Engineer: The target is an endoribonuclease L-PSP/chorismate mutase-like protein from leotiomyceta: MSKTVQTVDLSNTAGLYYGPATVSSGRVLHISGQPGNMKNGYVPDDYESQIHLCLFNLRKLIIATGANIEHIAKLNVYIVNYDVSNRKHAKPSNRFFSRHRPAQTLGPVPKLAVPSWLIKIDAAIAFPQP

The starting design is an 86-residue minibinder: QEEKEERKRKKRRILKNMLEALDEVAEDVHEMLKEAQEEMKKPNPKESEEQKEKRRRMMKNMVAAAKEVFEDVGEMKKKVREELKQ

In silico complex, binder last:
């Protein structure tokens, strides 16, 4: 049957880990920006650990609501001091999304609300709940 | 009665999917640690002492993060299993 979140595929966007657009219906879960922190509030000083924590924090929220990765319709990724020549977030992100290609904006920023935060991700989840 | 049974079936399906998804998280964390440990083993004779310290700290942070995620997965699985018994 039809997917809850349908990526709009265009020939010029094939192979990207994100889609140019998604169409969805149903209830929407909006997830606040997730930083790369641990439960006690500790934020590692390295970008690699924060990337993994950020994705895990997002994934835990998605699982807790009964959704899965395929229900992500849109996300926004904010990266401090983004290095286009060394995209450290790419491999963890590819593993996280598997074959799902949600709509995405990646925005390099000079800083986030908390100085120690190097990455933050918010998301919209299209959610056909029982 | 049919509505109650359908709602119960949907809830059980969601809970089982949650358990499977939590197992996938644990597998991803294991792979993250394996890759980090393999990267730590690569020799880099040009590396400064400051760069070596940063890599050691990064590895410690990744181990700590993984430990927390394993604990969270375990806790969440316990809650899901309790709900499946209802």
């Amino acid at each position: 049957m039809s997917k809850t979140v349908q990526t709009v595929d265009l020939s010029n966007t094939a192979g990207l880990y994100y889609g140019p657009a998604t169409v969805s219906s149903g209830r929407v879960l909006h997830i606040s920006g997730q930083p790369g922190n641990m439960k006690n509030g500790y934020v590692p000083d390295d970008y690699e650990s924060q990337i993994h924590l950020c994705l895990f924090n997002l994934r835990k929220l998605i699982i807790a609501t009964g959704a899965n990765i395929e229900h992500i319709a849109k996300l926004n990724v904010y990266i401090v001091n983004y290095d286009v020549s060394n995209r450290k977030h790419a491999k963890p992100s590819n593993r996280f999304f598997s074959r799902h290609r949600p709509a995405q904006t990646l925005g390099p920023v000079p800083k986030l609300a908390v100085p120690s935060w190097l990455i933050k991700i918010d998301a919209a989840i299209a959610f056909p709940q029982p | 009665q049919e509505e109650k049974e359908e709602r119960k079936r949907k809830k059980r399906r969601i809970l089982k999917n949650m358990l499977e998804a939590l197992d996938e998280v644990a597998e991803d964390v294991h792979e993250m640690l394996k890759e980090a440990q393999e990267e730590m083993k690569k020799p880099n004779p040009k590396e400064s002492e400051e760069q070596k310290e940063k890599r050691r700290r990064m590895m410690k942070n990744m181990v700590a993060a993984a430990k927390e995620v394993f604990e969270d997965v375990g806790e969440m699985k316990k809650k899901v299993r309790e709900e499946l018994k209802q």

How does it sit?

Analyst: Two binder helices lie against a largely helical site. Their nonpolar side chains cover target Leu53, Phe56 and Ile63, while acidic ones pair with target Lys39, Arg59, Lys60, Lys91 and Arg95. All structures and binding outcomes here are computed predictions, not measurements.

Engineer: What does the binder mutation p.Glu24Asn do in helix 1?

Analyst: Predicted affinity holds level, so the start remains the running best. The shorter, neutral asparagine gives up a salt bridge and only grazes target Arg59, suggesting that this bridge contributes little.

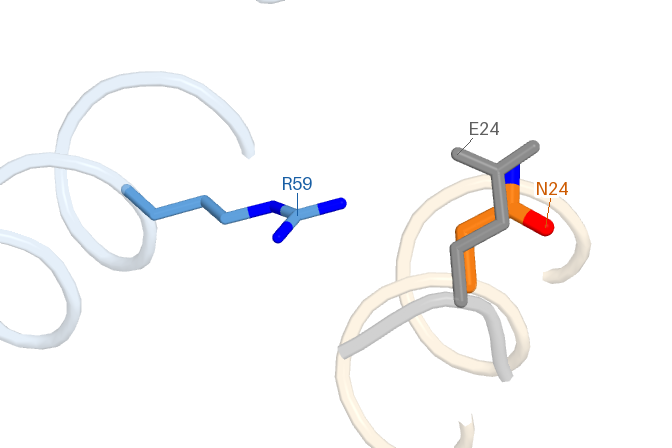
The p.Glu24Asn site beside target Arg59, with the old side chain gray, the new one orange and target residues blue. Dashes in these pictures mark polar contacts in a single prediction; some don't hold up in repeat predictions, and the text doesn't count them.

Engineer: And p.Glu68Arg, in helix 2?

Analyst: It ranks lower and is dropped. Glutamate rests against target Met38 and Lys39 and hydrogen-bonds to the Lys39 backbone. The arginine variant cannot be placed reliably, so its contacts are unknown.

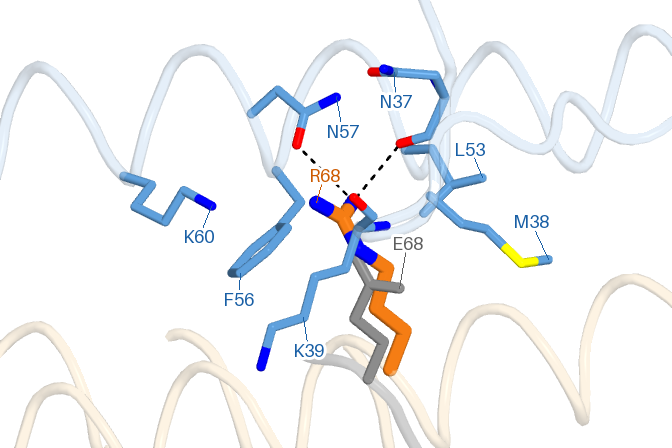
The p.Glu68Arg site, with target residues including Met38, Lys39 and Lys60.

Engineer: How does p.Leu22Ala fare in helix 1?

Analyst: The modelled interaction gets weaker, so leucine stays. It lies against target Ile63, and alanine would plausibly leave that nonpolar surface less covered, though there is no dependable structure to confirm this.

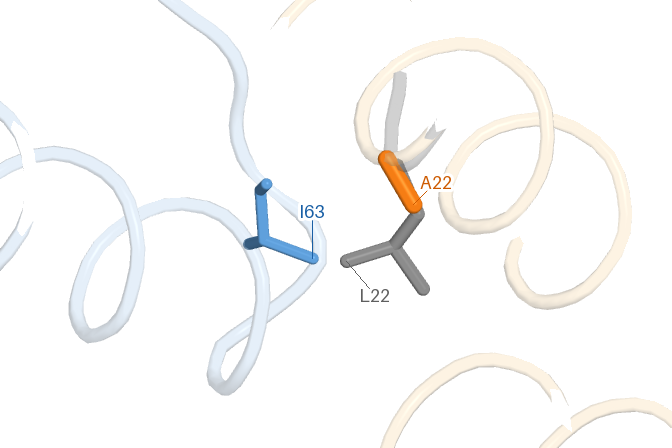
The p.Leu22Ala site beside target Ile63.

Engineer: What about p.Ile14Ser, on the same helix?

Analyst: It ranks about the same and is not kept. Isoleucine only brushes target Gly66 and Pro130, and serine makes no lasting contact, so there was probably little to lose.

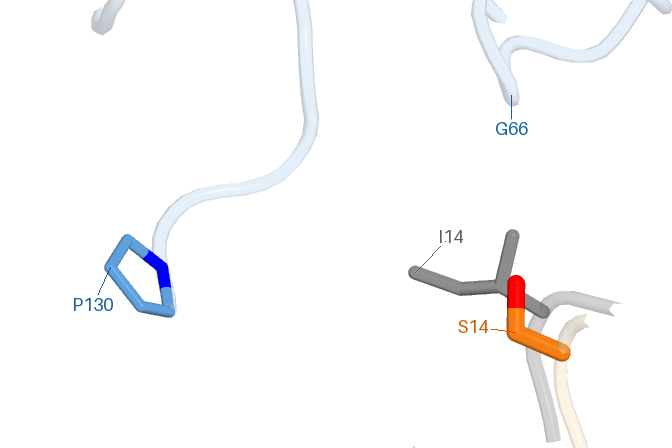
The p.Ile14Ser site with target Gly66 and Pro130.

Engineer: What happens with p.Ala65Ile in helix 2?

Analyst: Predicted affinity increases, making this the running best. Alanine touches only target Leu53, whereas isoleucine also reaches Ser49 and Phe56. The larger, branched side chain appears to fill spare room over a mostly hydrophobic patch.

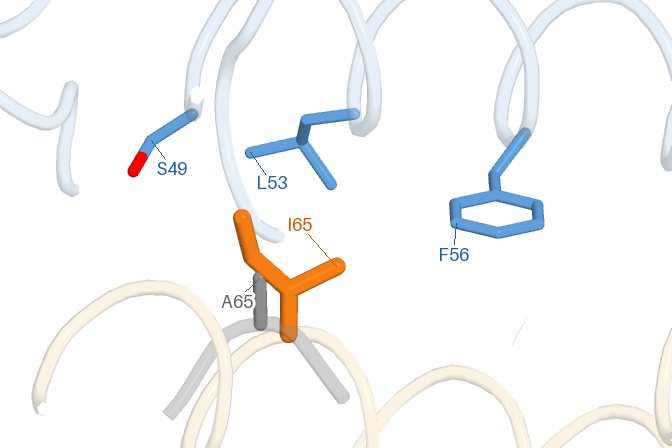
The p.Ala65Ile site with target Ser49, Leu53 and Phe56.

Engineer: With that isoleucine in place, what does p.Glu68Arg do?

Analyst: It again ranks lower and is discarded. Arginine touches target Lys39 but loses the backbone hydrogen bond and the contact with target Met38. A positive charge may also sit poorly among the target's nearby lysines.

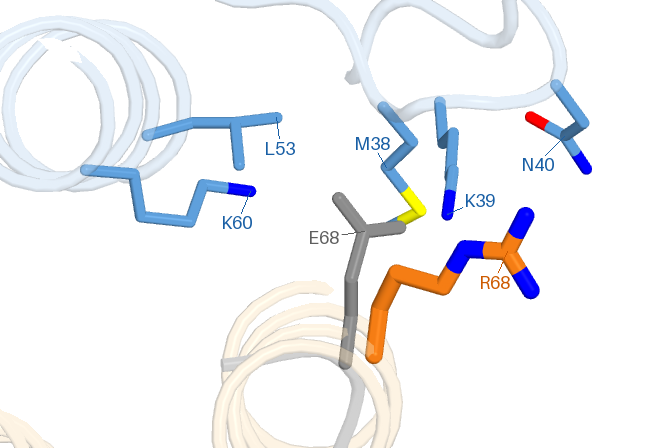
The p.Glu68Arg site, with target residues including Met38, Lys39 and Asn40.

Engineer: And p.Met32Gln, in helix 1?

Analyst: Predicted affinity decreases sharply, so methionine stays. It lies against the rings of target His52 and Phe56. Glutamine hydrogen-bonds to His52 and touches target Arg95, but leaves Phe56. The new polar bond apparently cannot repay the lost nonpolar packing.

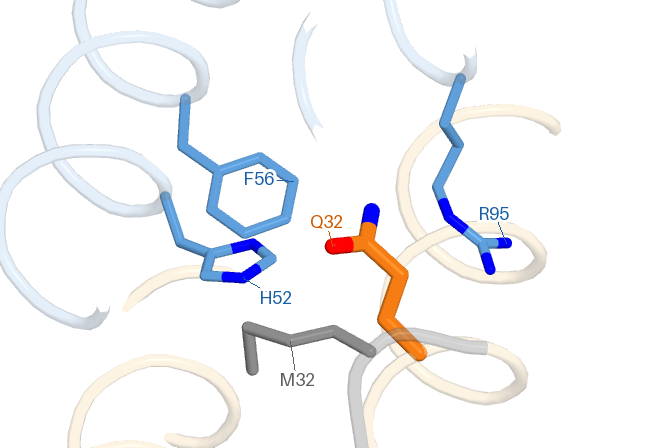
The p.Met32Gln site with target His52, Phe56 and Arg95.

Engineer: How does the trial of p.Val69Trp in helix 2 turn out?

Analyst: The modelled interaction weakens, and valine is retained. Tryptophan keeps valine's contact with target Phe56 and adds Asn57 and Lys60, but binder Val25 loses its hold on Phe56. The bulky ring may disturb the packing around it.

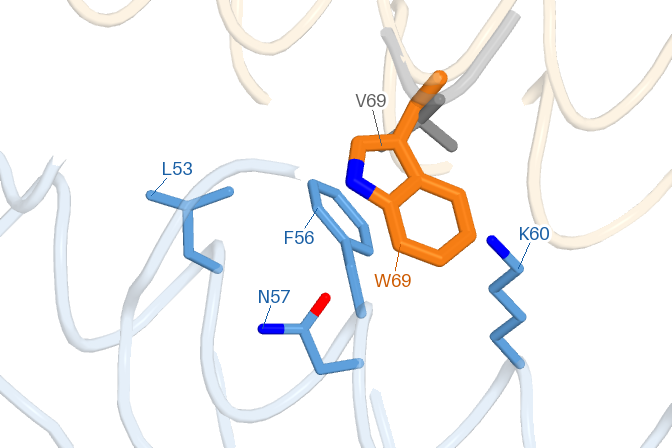
The p.Val69Trp site with target Leu53, Phe56, Asn57 and Lys60.

Engineer: What about p.Glu68Leu?

Analyst: This ranks lower and is set aside. Leucine still touches target Met38 but loses Lys39, backbone hydrogen bond included. Since neutral leucine and positive arginine both fall short, losing glutamate's interactions is a likelier shared cause than charge repulsion.

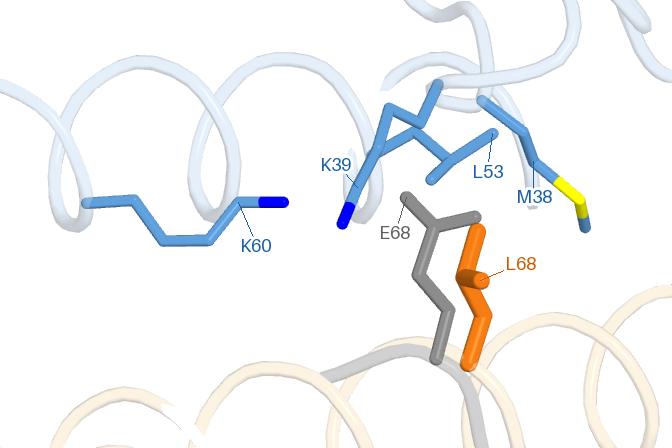
The p.Glu68Leu site with target Met38, Lys39, Leu53 and Lys60.

Engineer: What comes of p.Met62His in helix 2?

Analyst: The modelled interaction gets stronger, and histidine joins Ile65 in the running best. It preserves methionine's contacts with target Glu48 and His52 and adds a hydrogen bond to Ser49, so a polar ring seems to suit this polar corner. Binder Glu68 also gains a salt bridge to target Lys60.

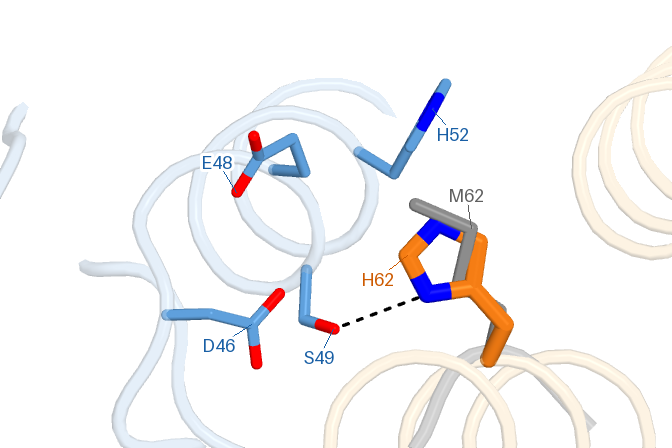
The p.Met62His site with target Asp46, Glu48, Ser49 and His52.

Engineer: And p.Ile65Phe?

Analyst: Predicted affinity decreases, so isoleucine remains. Phenylalanine keeps target Leu53 and Phe56 but trades Ser49 for His52. Binder Val29 also parts from target Phe56, and binder Glu68 loses its new bridge. Alanine looks too small here, and phenylalanine too large or differently shaped.

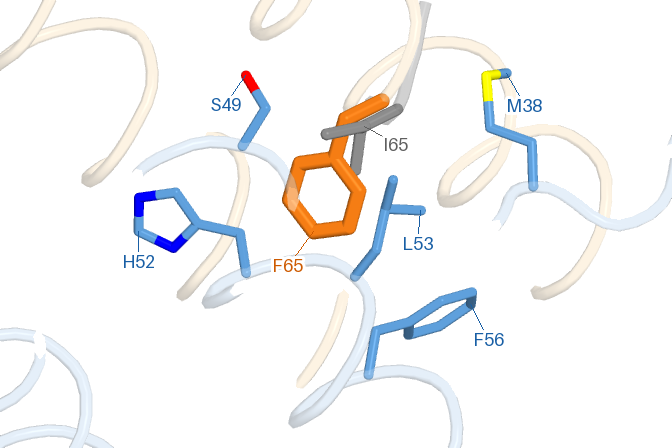
The p.Ile65Phe site with target Met38, Ser49, His52, Leu53 and Phe56.

Engineer: How does p.Ala21Gln do in helix 1?

Analyst: It ranks higher and is carried forward. Alanine touches only target Ile63. Glutamine keeps that, reaches target Asn68, and hydrogen-bonds to Arg59 and the Ala67 backbone. Nearby, binder Asn17 gains a hydrogen bond to target Asn68, though binder Asp28 loses its bridge to target Arg59. An amide both donates and accepts hydrogen bonds, which probably suits this junction of helix and loop.

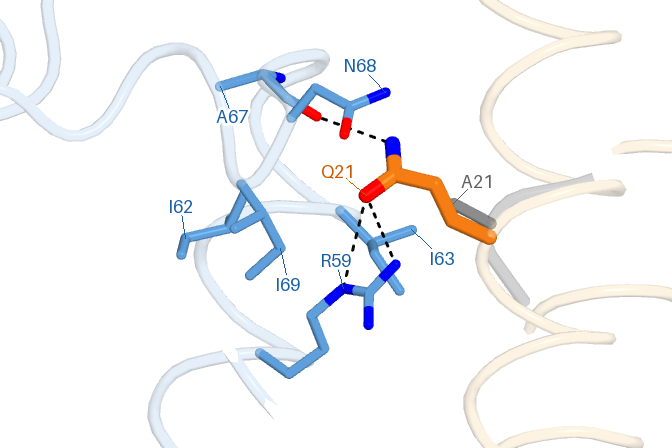
The p.Ala21Gln site, with target residues including Arg59, Ile63, Ala67 and Asn68.

Engineer: What does p.Gln21Met do there?

Analyst: The modelled interaction gets much weaker, so glutamine stays. Methionine still reaches target Ile63 and Asn68 but makes neither hydrogen bond. Binder Asn17 loses its bond too, and binder Glu24 its salt bridge. With side chains so similar in length, polar chemistry seems to make the difference.

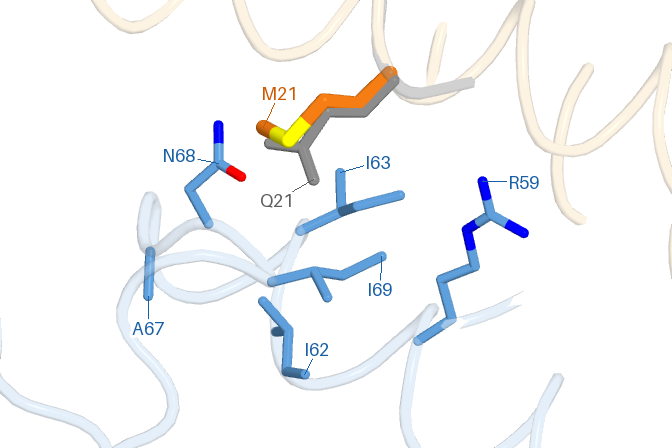
The p.Gln21Met site, with target residues including Arg59, Ile63, Ala67 and Asn68.

Engineer: And p.Lys11Arg, early in helix 1?

Analyst: Predicted affinity is essentially unchanged, and the running best stands. Both residues are positive, and neither keeps in contact with the target.

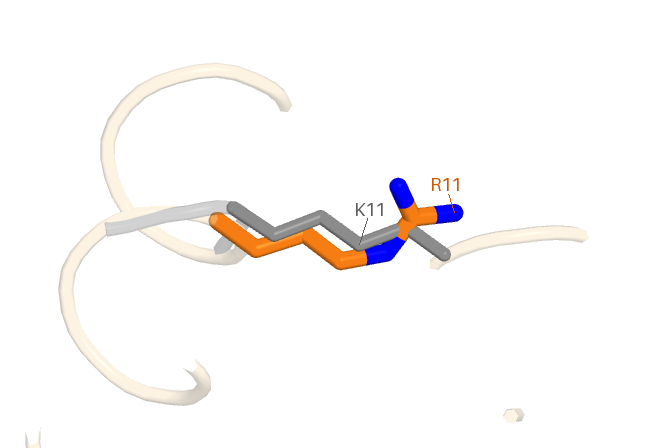
The p.Lys11Arg site, with no target residue near enough to draw.

Engineer: What about p.Val29Ala, further along that helix?

Analyst: The ranking hardly moves, and valine is kept. Alanine still touches target Phe56, which may explain why the smaller side chain is tolerated.

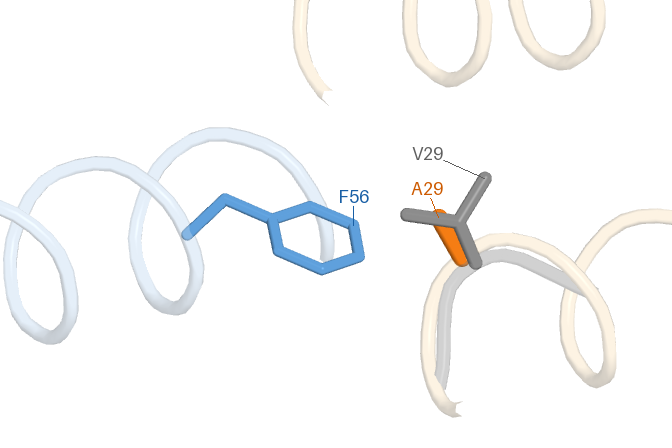
The p.Val29Ala site beside target Phe56.

Engineer: How does the neighbouring p.Asp28Leu fare?

Analyst: It ranks about level and is not adopted. Aspartate touches target Arg95, leucine adds Phe56 and Phe96, and binder Glu31 gains a salt bridge to target Arg95. The contacts do not explain why these additions bring no gain.

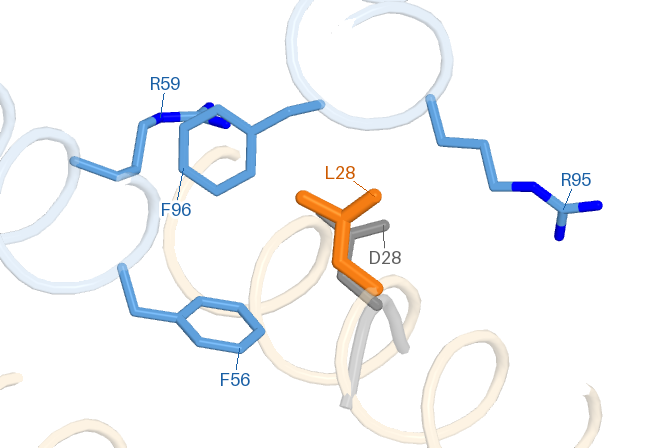
The p.Asp28Leu site with target Phe56, Arg59, Arg95 and Phe96.

Engineer: Which design is best overall?

Analyst: The one carrying p.Ala21Gln + p.Met62His + p.Ala65Ile, which ranks far higher than the start and has a confidently predicted interface.

Its sequence is: QEEKEERKRKKRRILKNMLEQLDEVAEDVHEMLKEAQEEMKKPNPKESEEQKEKRRRMMKNHVAIAKEVFEDVGEMKKKVREELKQ

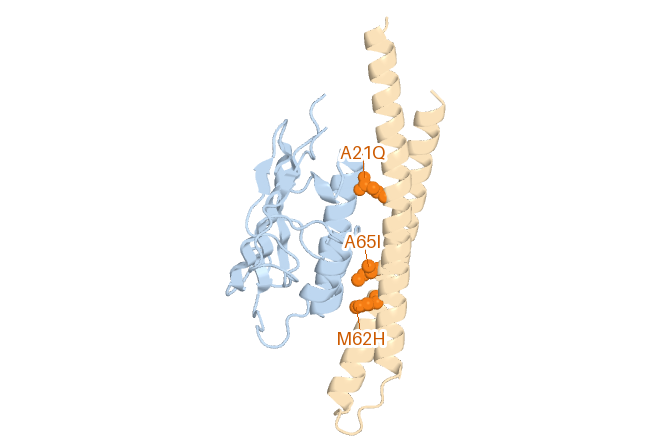
The final complex, with the target pale blue, the binder pale orange and the changed side chains as orange spheres.

Engineer: So what does this target want from a binder?

Analyst: The predictions favor a closely fitted nonpolar centre: binder Ile65 over target Leu53 and Phe56, binder Val69 on target Phe56, binder Met32 against target His52, and binder Leu22 on target Ile63. Around it, they favor well-placed hydrogen bonds, from binder Gln21 to target Arg59 and the Ala67 backbone, binder His62 to target Ser49, and binder Glu68 to the target's Lys39 backbone.

They disfavor large aromatic rings at binder positions 65 and 69, alanine at 22, arginine or leucine at 68, and especially glutamine at 32 or methionine at 21. That pair shows how residues of similar size can suit one patch and not another. Binder positions 11, 14, 24, 28 and 29 tolerate the mutations tried, without a predicted gain.